Reading a nanobody interface with a Toprim domain-containing protein

The starting design was a 118-residue nanobody (VHH) set against a Toprim domain-containing protein from a Candidatus Aenigmatarchaeota archaeon.

Target sequence: MDKEMEAFLELKNLVEKMNVEISCVLVEGRKDKEALQKIGYKGKIVYANELRKAKGKIVILTDFDEEGKEIAKRIIRILGERNVDMFFRNEIGKILKSIGRNDIQAISNLCKKYEKFL

Starting design: QVQLVESGGGLVQPGGSLRLSCAASGFTFSDYTMNWYRQVPGQGLEWVTSITDYGLPVYADSVKGRFTVSRDNPKSTVSLQMNSLKPEDTGVYYCMARNKSAPVPDHWGQGTQVTVSS

In silico complex, binder last:
Amino acid sequence: MDKEMEAFLELKNLVEKMNVEISCVLVEGRKDKEALQKIGYKGKIVYANELRKAKGKIVILTDFDEEGKEIAKRIIRILGERNVDMFFRNEIGKILKSIGRNDIQAISNLCKKYEKFL
Amino acid sequence: QVQLVESGGGLVQPGGSLRLSCAASGFTFSDYTMNWYRQVPGQGLEWVTSITDYGLPVYADSVKGRFTVSRDNPKSTVSLQMNSLKPEDTGVYYCMARNKSAPVPDHWGQGTQVTVSS
Repeated sequence: MDKEMEAFLELKNLVEKMNVEISCVLVEGRKDKEALQKIGYKGKIVYANELRKAKGKIVILTDFDEEGKEIAKRIIRILGERNVDMFFRNEIGKILKSIGRNDIQAISNLCKKYEKFL
Repeated sequence: QVQLVESGGGLVQPGGSLRLSCAASGFTFSDYTMNWYRQVPGQGLEWVTSITDYGLPVYADSVKGRFTVSRDNPKSTVSLQMNSLKPEDTGVYYCMARNKSAPVPDHWGQGTQVTVSS
């Protein structure tokens, strides 16, 4: 089993846990939302330009490059640390790093490559 | 045709200030995150700052508190105010536009030289 297949399966399993444990996911753009829906996230998704709609326990899924990390830090300060779950963001980042990626679009690429296993 | 044209670079003494500007044309400016990168001698391309399409500025740790990014959507410009300049800020500064919601290429400017030297 290659590294990308392992990452895909790990992401699927992690997202199923998010479906049970998380109130919403915050993303920057439509492609990020589509990627999450395709890998199996079924909960609420909120765009970063509509932060007031983010309620409950929130996972922030901006990219994992330096810019995306700084955006996430800024949003955590706005929302308050108590309202943000860092576990799932950190685990997704680790999985993407294992295949040399640091962007949410990598999820969509994996879904396309392993479409038959969705 | 897409253009990004940087201006405002020059030679400045340590502790001084410069204001860079980037004029954009040929695309819908308000749909894009605007970015500043720099090429530092002897190093690769370094992310400096971004301002999202919804107006959120973020900064690399090395420039926080010294640099301020802003955008003027009616004028299709992004600006970078650089204060308390240090010799390590020397480099070629590039403006870059990225649409995070559409599958379009990044747009890059030609760069403007900033030299901080006694």

All structures and binding outcomes here were predictions, with no experimental measurements behind them. Residues were numbered sequentially along each chain, not by an antibody scheme.

The binder's CDR2 and nearby framework lay against a helical stretch of the target. Binder W47 rested on target E66, E67 and E70, binder T52 on target I71, and binder V58 on E70 and I71. Target E70 formed a salt bridge with binder K64 but also lay near the like charge of binder D61. Binder Y54 reached the target loop at A48 and N49, while CDR3 ran alongside target E28 to K31.

1. The first round tried K100R in the binder's CDR3, where the lysine lay against target E28 and formed salt bridges with E28 and E67. According to the structural model, the edit greatly decreased binding relative to the starting design. The variant could not be placed reliably on the target, so its contacts were unknown. Arginine kept the positive charge, which suggested that the size or shape of the charged group also mattered.

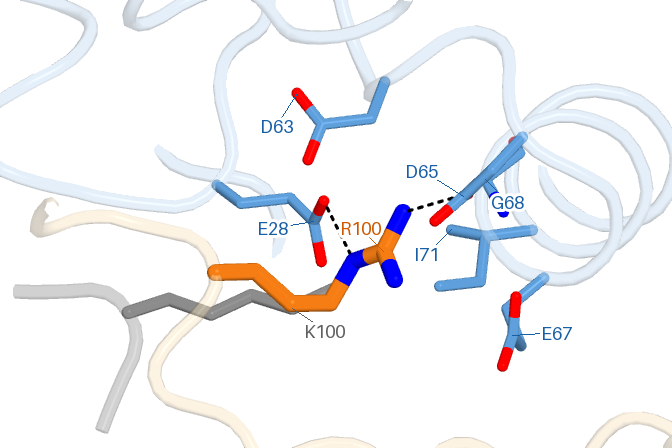
K100R beside target E28, D63 and E67, with the old side chain in gray, the new one in orange and target residues in blue. Dashes in these pictures mark polar contacts in a single prediction; the text follows the consensus of the predictions, so the two can differ.

2. S101D changed the next CDR3 residue, a serine hydrogen-bonded to the backbone of target R30. For this edit, the model expected binding to fall sharply. No dependable arrangement of the complex emerged. A new negative charge near the acidic target residues E28 and D32 may have been more than this design could accommodate.

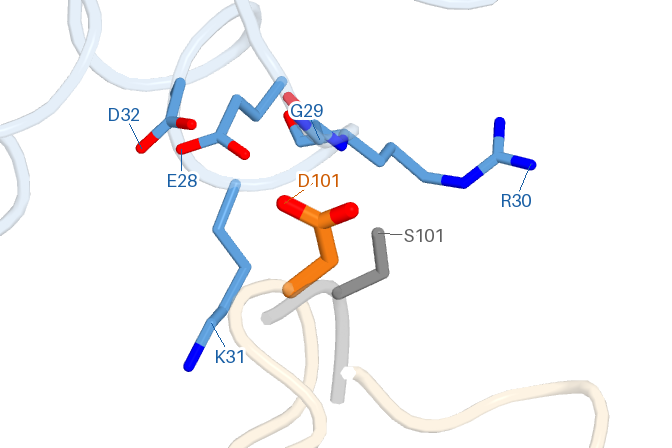
S101D laid onto the earlier design's pose, beside target E28 to D32.

3. K100G removed the binder side chain that paired with target E28 and E67. The mutant was classified, by prediction, as strongly affinity-reducing. Its position on the target was uncertain. Glycine offered no charge and would be expected to loosen the loop, and either effect could have contributed.

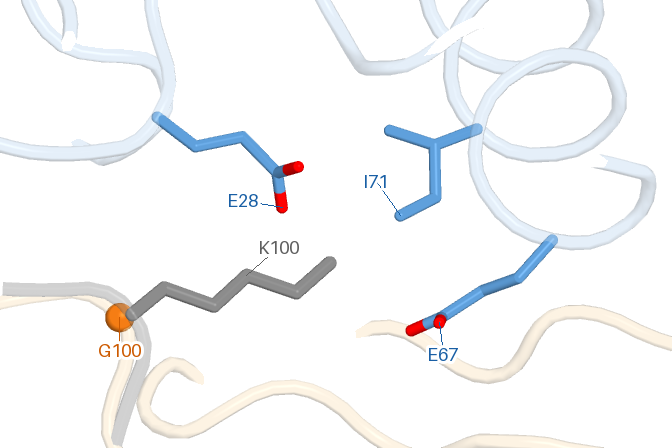
K100G laid onto the earlier design's pose, with target E28, E67 and I71.

4. Y54L replaced the CDR2 tyrosine that rested on target A48 and N49. In the structural model, it decreased binding by a wide margin. There was no trustworthy pose to inspect, but a branched leucine was plausibly a poor substitute for a long, flat ring against this loop.

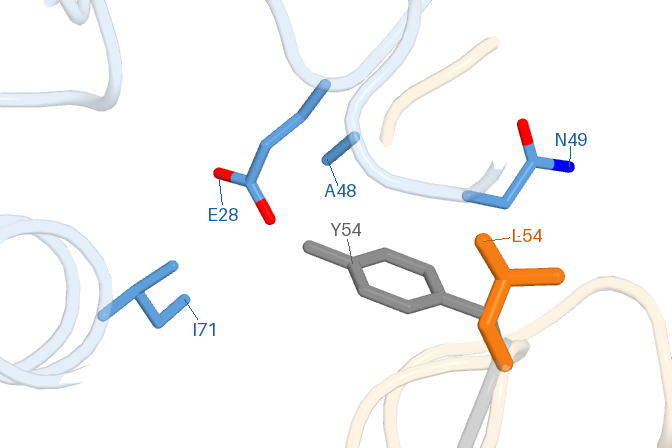
Y54L laid onto the earlier design's pose, near target A48 and N49.

5. Y54F took only the hydroxyl from the same binder tyrosine, leaving the ring that met target A48 and N49. The model expected binding to fall, though less steeply than with leucine. Phenylalanine still touched both residues. This implied that the hydroxyl contributed something of its own, perhaps a polar interaction with nearby target E28.

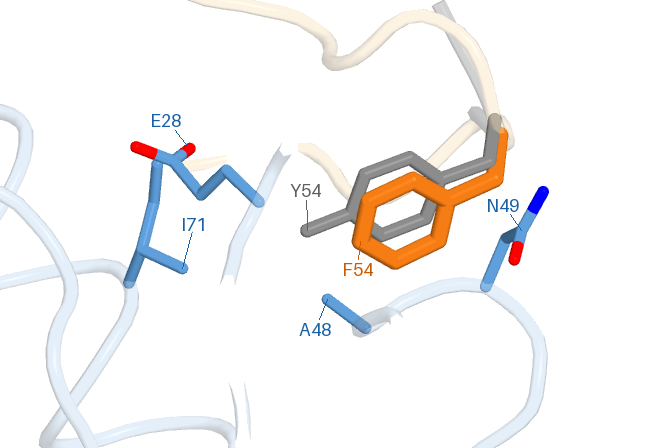
Y54F with target E28, A48, N49 and I71.

6. Y54H put a smaller, polar ring in place of the binder tyrosine at target A48 and N49. The prediction classed it as strongly affinity-reducing. The binder found no well-defined placement. Apparently an aromatic ring able to form hydrogen bonds was not enough without tyrosine's size and reach.

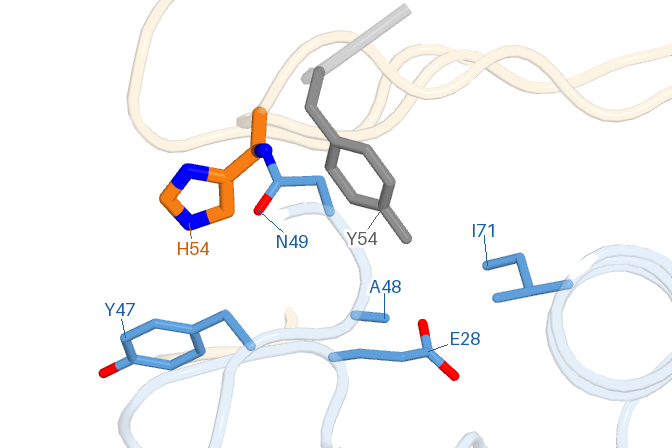
Y54H near target Y47, A48 and N49.

7. K100N exchanged the binder lysine bridging target E28 and E67 for a short, neutral amide. According to the structural model, binding decreased greatly, and the starting design remained the best design so far. No contacts could be read with confidence. Together with arginine and glycine, this result pointed to a need for both lysine's charge and its long, slender shape.

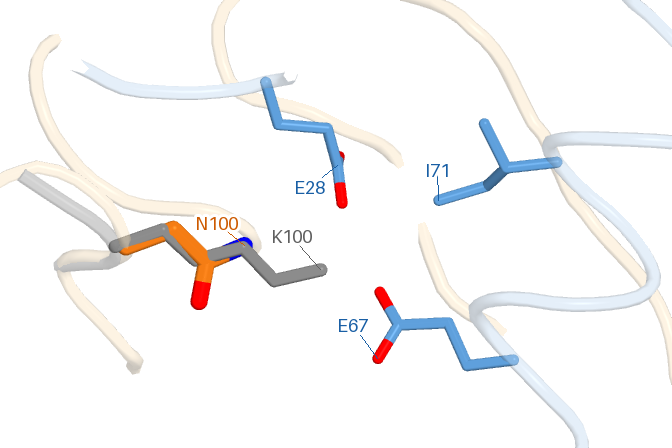
K100N laid onto the earlier design's pose, with target E28, E67 and I71.

8. T33K altered a CDR1 threonine that only grazed target E67. For T33K, the model expected binding to rise substantially. The new lysine lay against target E67 and formed salt bridges with both E28 and E67, while binder K100 traded its salt bridge with target E28 for one with D32. The likely benefit was that two lysines covered the acidic patch more fully than one. The edit was carried forward in the new best design so far.

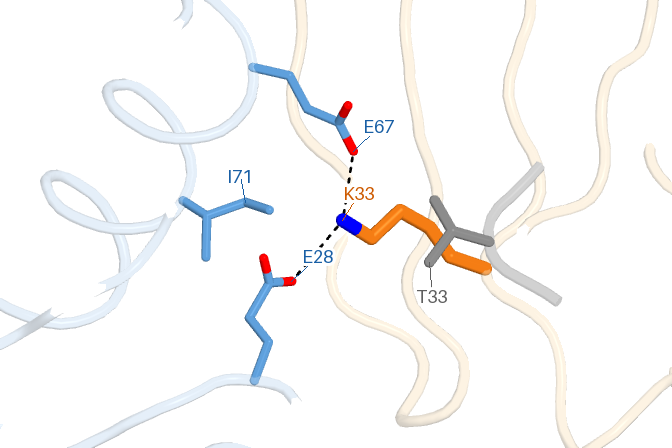
T33K with target E28, E67 and I71.

9. Y54L was tried again, now with binder K33 present, replacing the ring that lay on target A48 and N49. Against the best design so far, its predicted classification was strongly affinity-reducing. Leucine kept the contact with N49 but lost A48, and binder D53 gained a hydrogen bond to target N49. That bond apparently could not make up for the missing tyrosine.

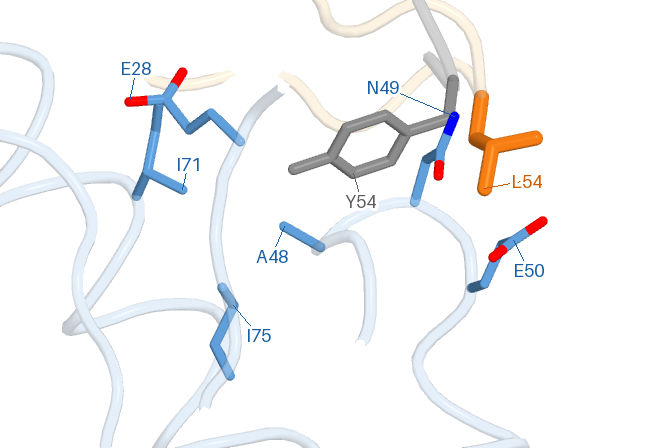
Y54L near target A48, N49 and E50.

10. S50L changed a CDR2 serine that sat against target E67 and hydrogen-bonded to it. The structural model indicated a large decrease in binding. Leucine touched target E67 and I71 but lacked the hydrogen bond. Binder K33 also lost its close packing against E67, although binder R98 gained a salt bridge to that glutamate. A bulky, nonpolar group probably disturbed the polar network around E67.

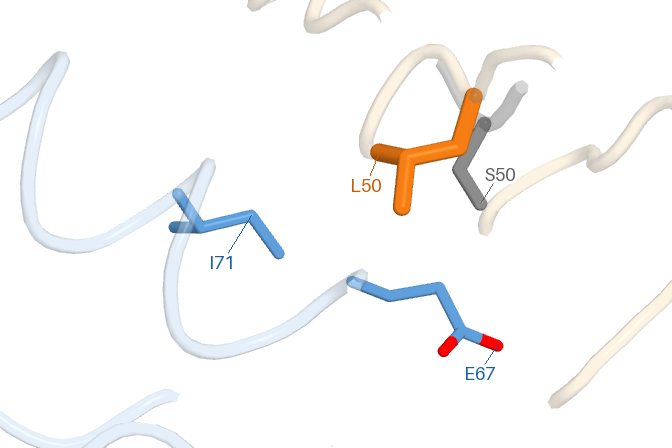
S50L with target E67 and I71.

11. R98W replaced a CDR3 arginine that made only glancing contact with target E67. Here the model expected binding to fall steeply. It gave no reliable complex, and so slight an original contact did not explain the loss. The arginine may have supplied useful charge near the acidic patch or supported the shape of CDR3.

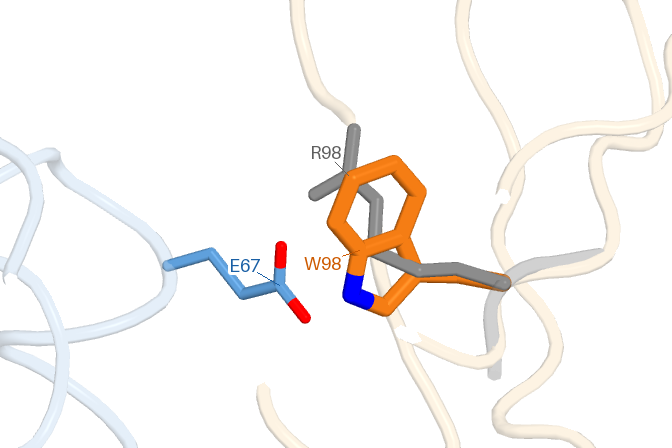
R98W laid onto the earlier design's pose, beside target E67.

12. Y54G stripped away the binder side chain covering target A48 and N49. This mutant was predicted to be strongly affinity-reducing. How it would sit remained unresolved. Loss of the ring's surface, perhaps with added flexibility in CDR2, was a likely cause, in keeping with the other replacements of this tyrosine.

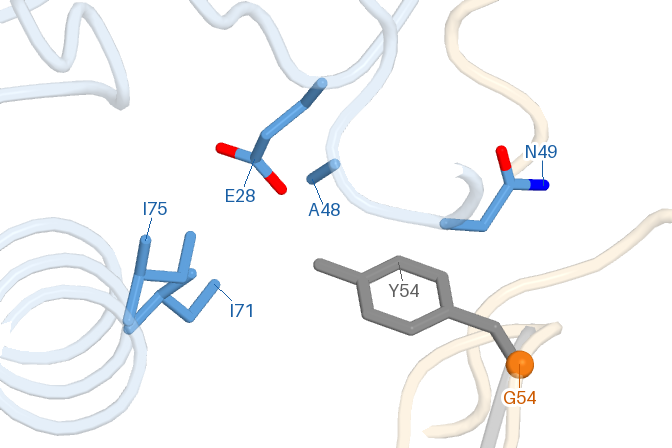
Y54G near target E28, A48 and N49.

13. P57I edited a CDR2 proline whose backbone hydrogen-bonded to target R74. According to the structural model, P57I increased binding. Isoleucine kept the backbone bond, and the neighbouring binder L56 gained a contact with target I75. Since the new side chain added no contact itself, the benefit may have come from releasing proline's constraint and letting the segment settle against the helix. The best design so far now carried T33K+P57I.

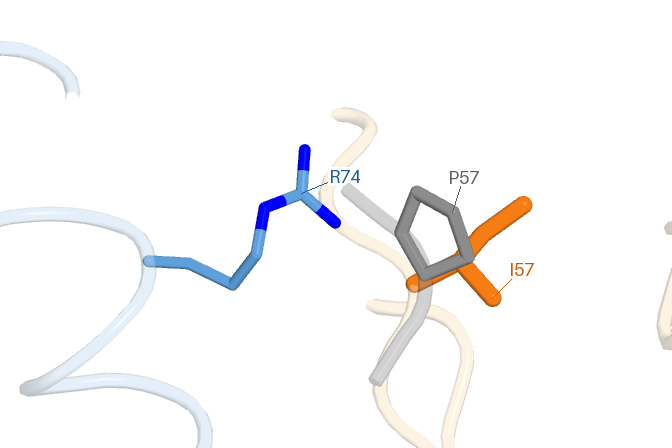
P57I beside target R74.

14. L56A shortened the binder leucine that lay across target R74 and I75. For this edit, the model expected a large fall in binding. Alanine still met R74 but no longer reached I75, and binder I57 lost its backbone hydrogen bond to R74. Leucine thus seemed both to cover nonpolar surface and to hold the adjacent backbone in place.

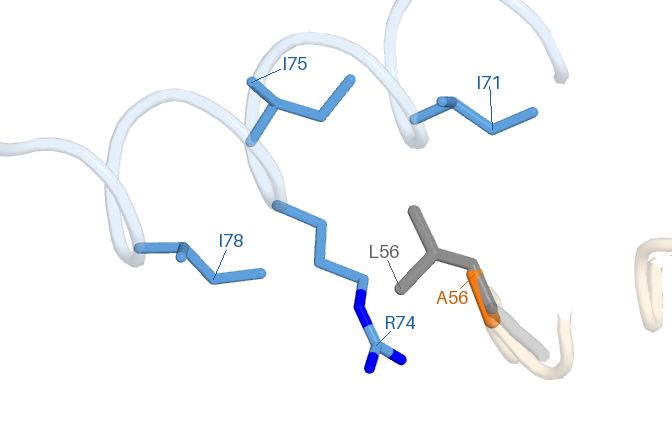
L56A with target I71, R74, I75 and I78.

15. A102E changed a CDR3 alanine whose backbone hydrogen-bonded to target K31. The computed classification was roughly affinity-neutral, and the edit was not kept. Glutamate formed a salt bridge with target R30, but the bond to K31 disappeared. The gain and the loss may have about cancelled.

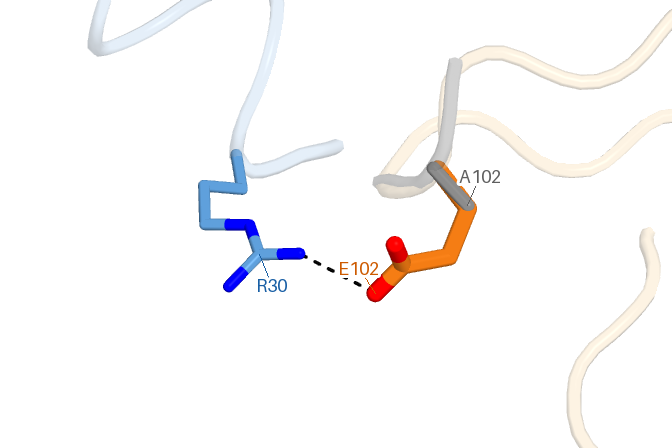
A102E beside target R30.

16. S101D was revisited with T33K+P57I in place, where the binder serine rested on target R30 and shared hydrogen bonds with it involving the backbones of both residues. In the structural model, the edit left binding essentially unaffected, and it was not carried forward. Aspartate preserved the same contacts. The contrast with the second round suggested that the revised interface tolerated the acid better, perhaps through the added charge of binder K33, though the roles of the two retained edits were not separated.

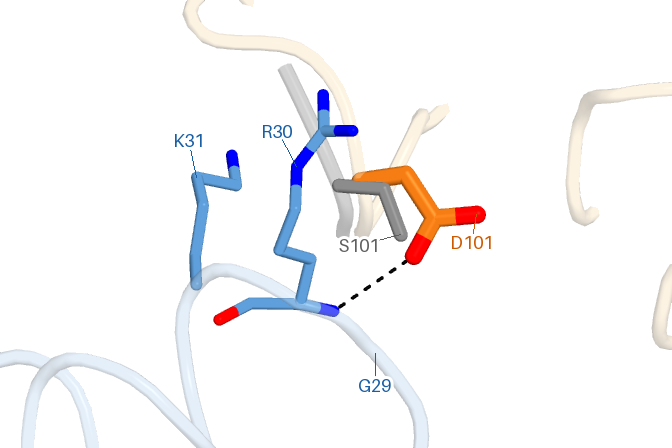
S101D with target G29, R30 and K31.

The best design overall was T33K+P57I. It was predicted to bind far better than the starting design, and its interface was modelled with confidence.

Final design: QVQLVESGGGLVQPGGSLRLSCAASGFTFSDYKMNWYRQVPGQGLEWVTSITDYGLIVYADSVKGRFTVSRDNPKSTVSLQMNSLKPEDTGVYYCMARNKSAPVPDHWGQGTQVTVSS

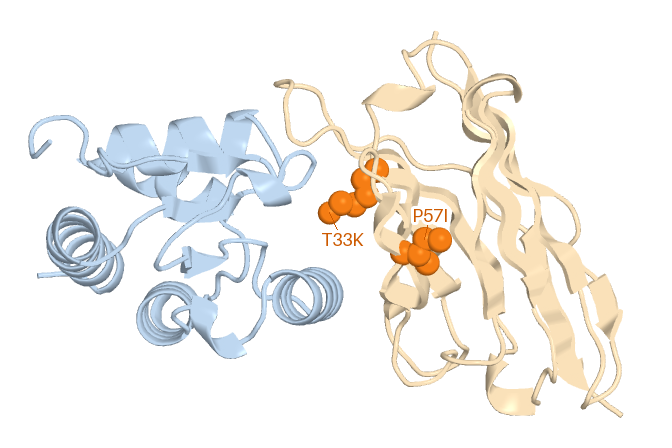
The whole final complex, with the target in pale blue, the binder in pale orange and the side chains changed by T33K+P57I as orange spheres.

Above all, the predictions favored well-placed positive charge against the target's acidic surface. In the final model, binder K33 paired with target E28 and E67, binder K100 with target D32 and D63, and binder K64 with target E70. Lysine at binder position 100 was preferred even to arginine. Near target E67, the predictions also favored the binder's small, polar S50 and charged R98 over the bulky nonpolar replacements tried.

In CDR2, they favored tyrosine at position 54, which in the final model covered target A48 and N49 and hydrogen-bonded to E28. They also favored leucine's reach at binder position 56, across target R74 and I75, and isoleucine over proline at 57. Binder W47 and V58 supplied further packing on the helix but were never varied. The edits to avoid were those that replaced binder Y54 or K100, shortened L56, or put nonpolar bulk beside target E67. Acidic side chains at binder positions 101 and 102 brought no predicted gain, and the cost of one at 101 depended on the rest of the design.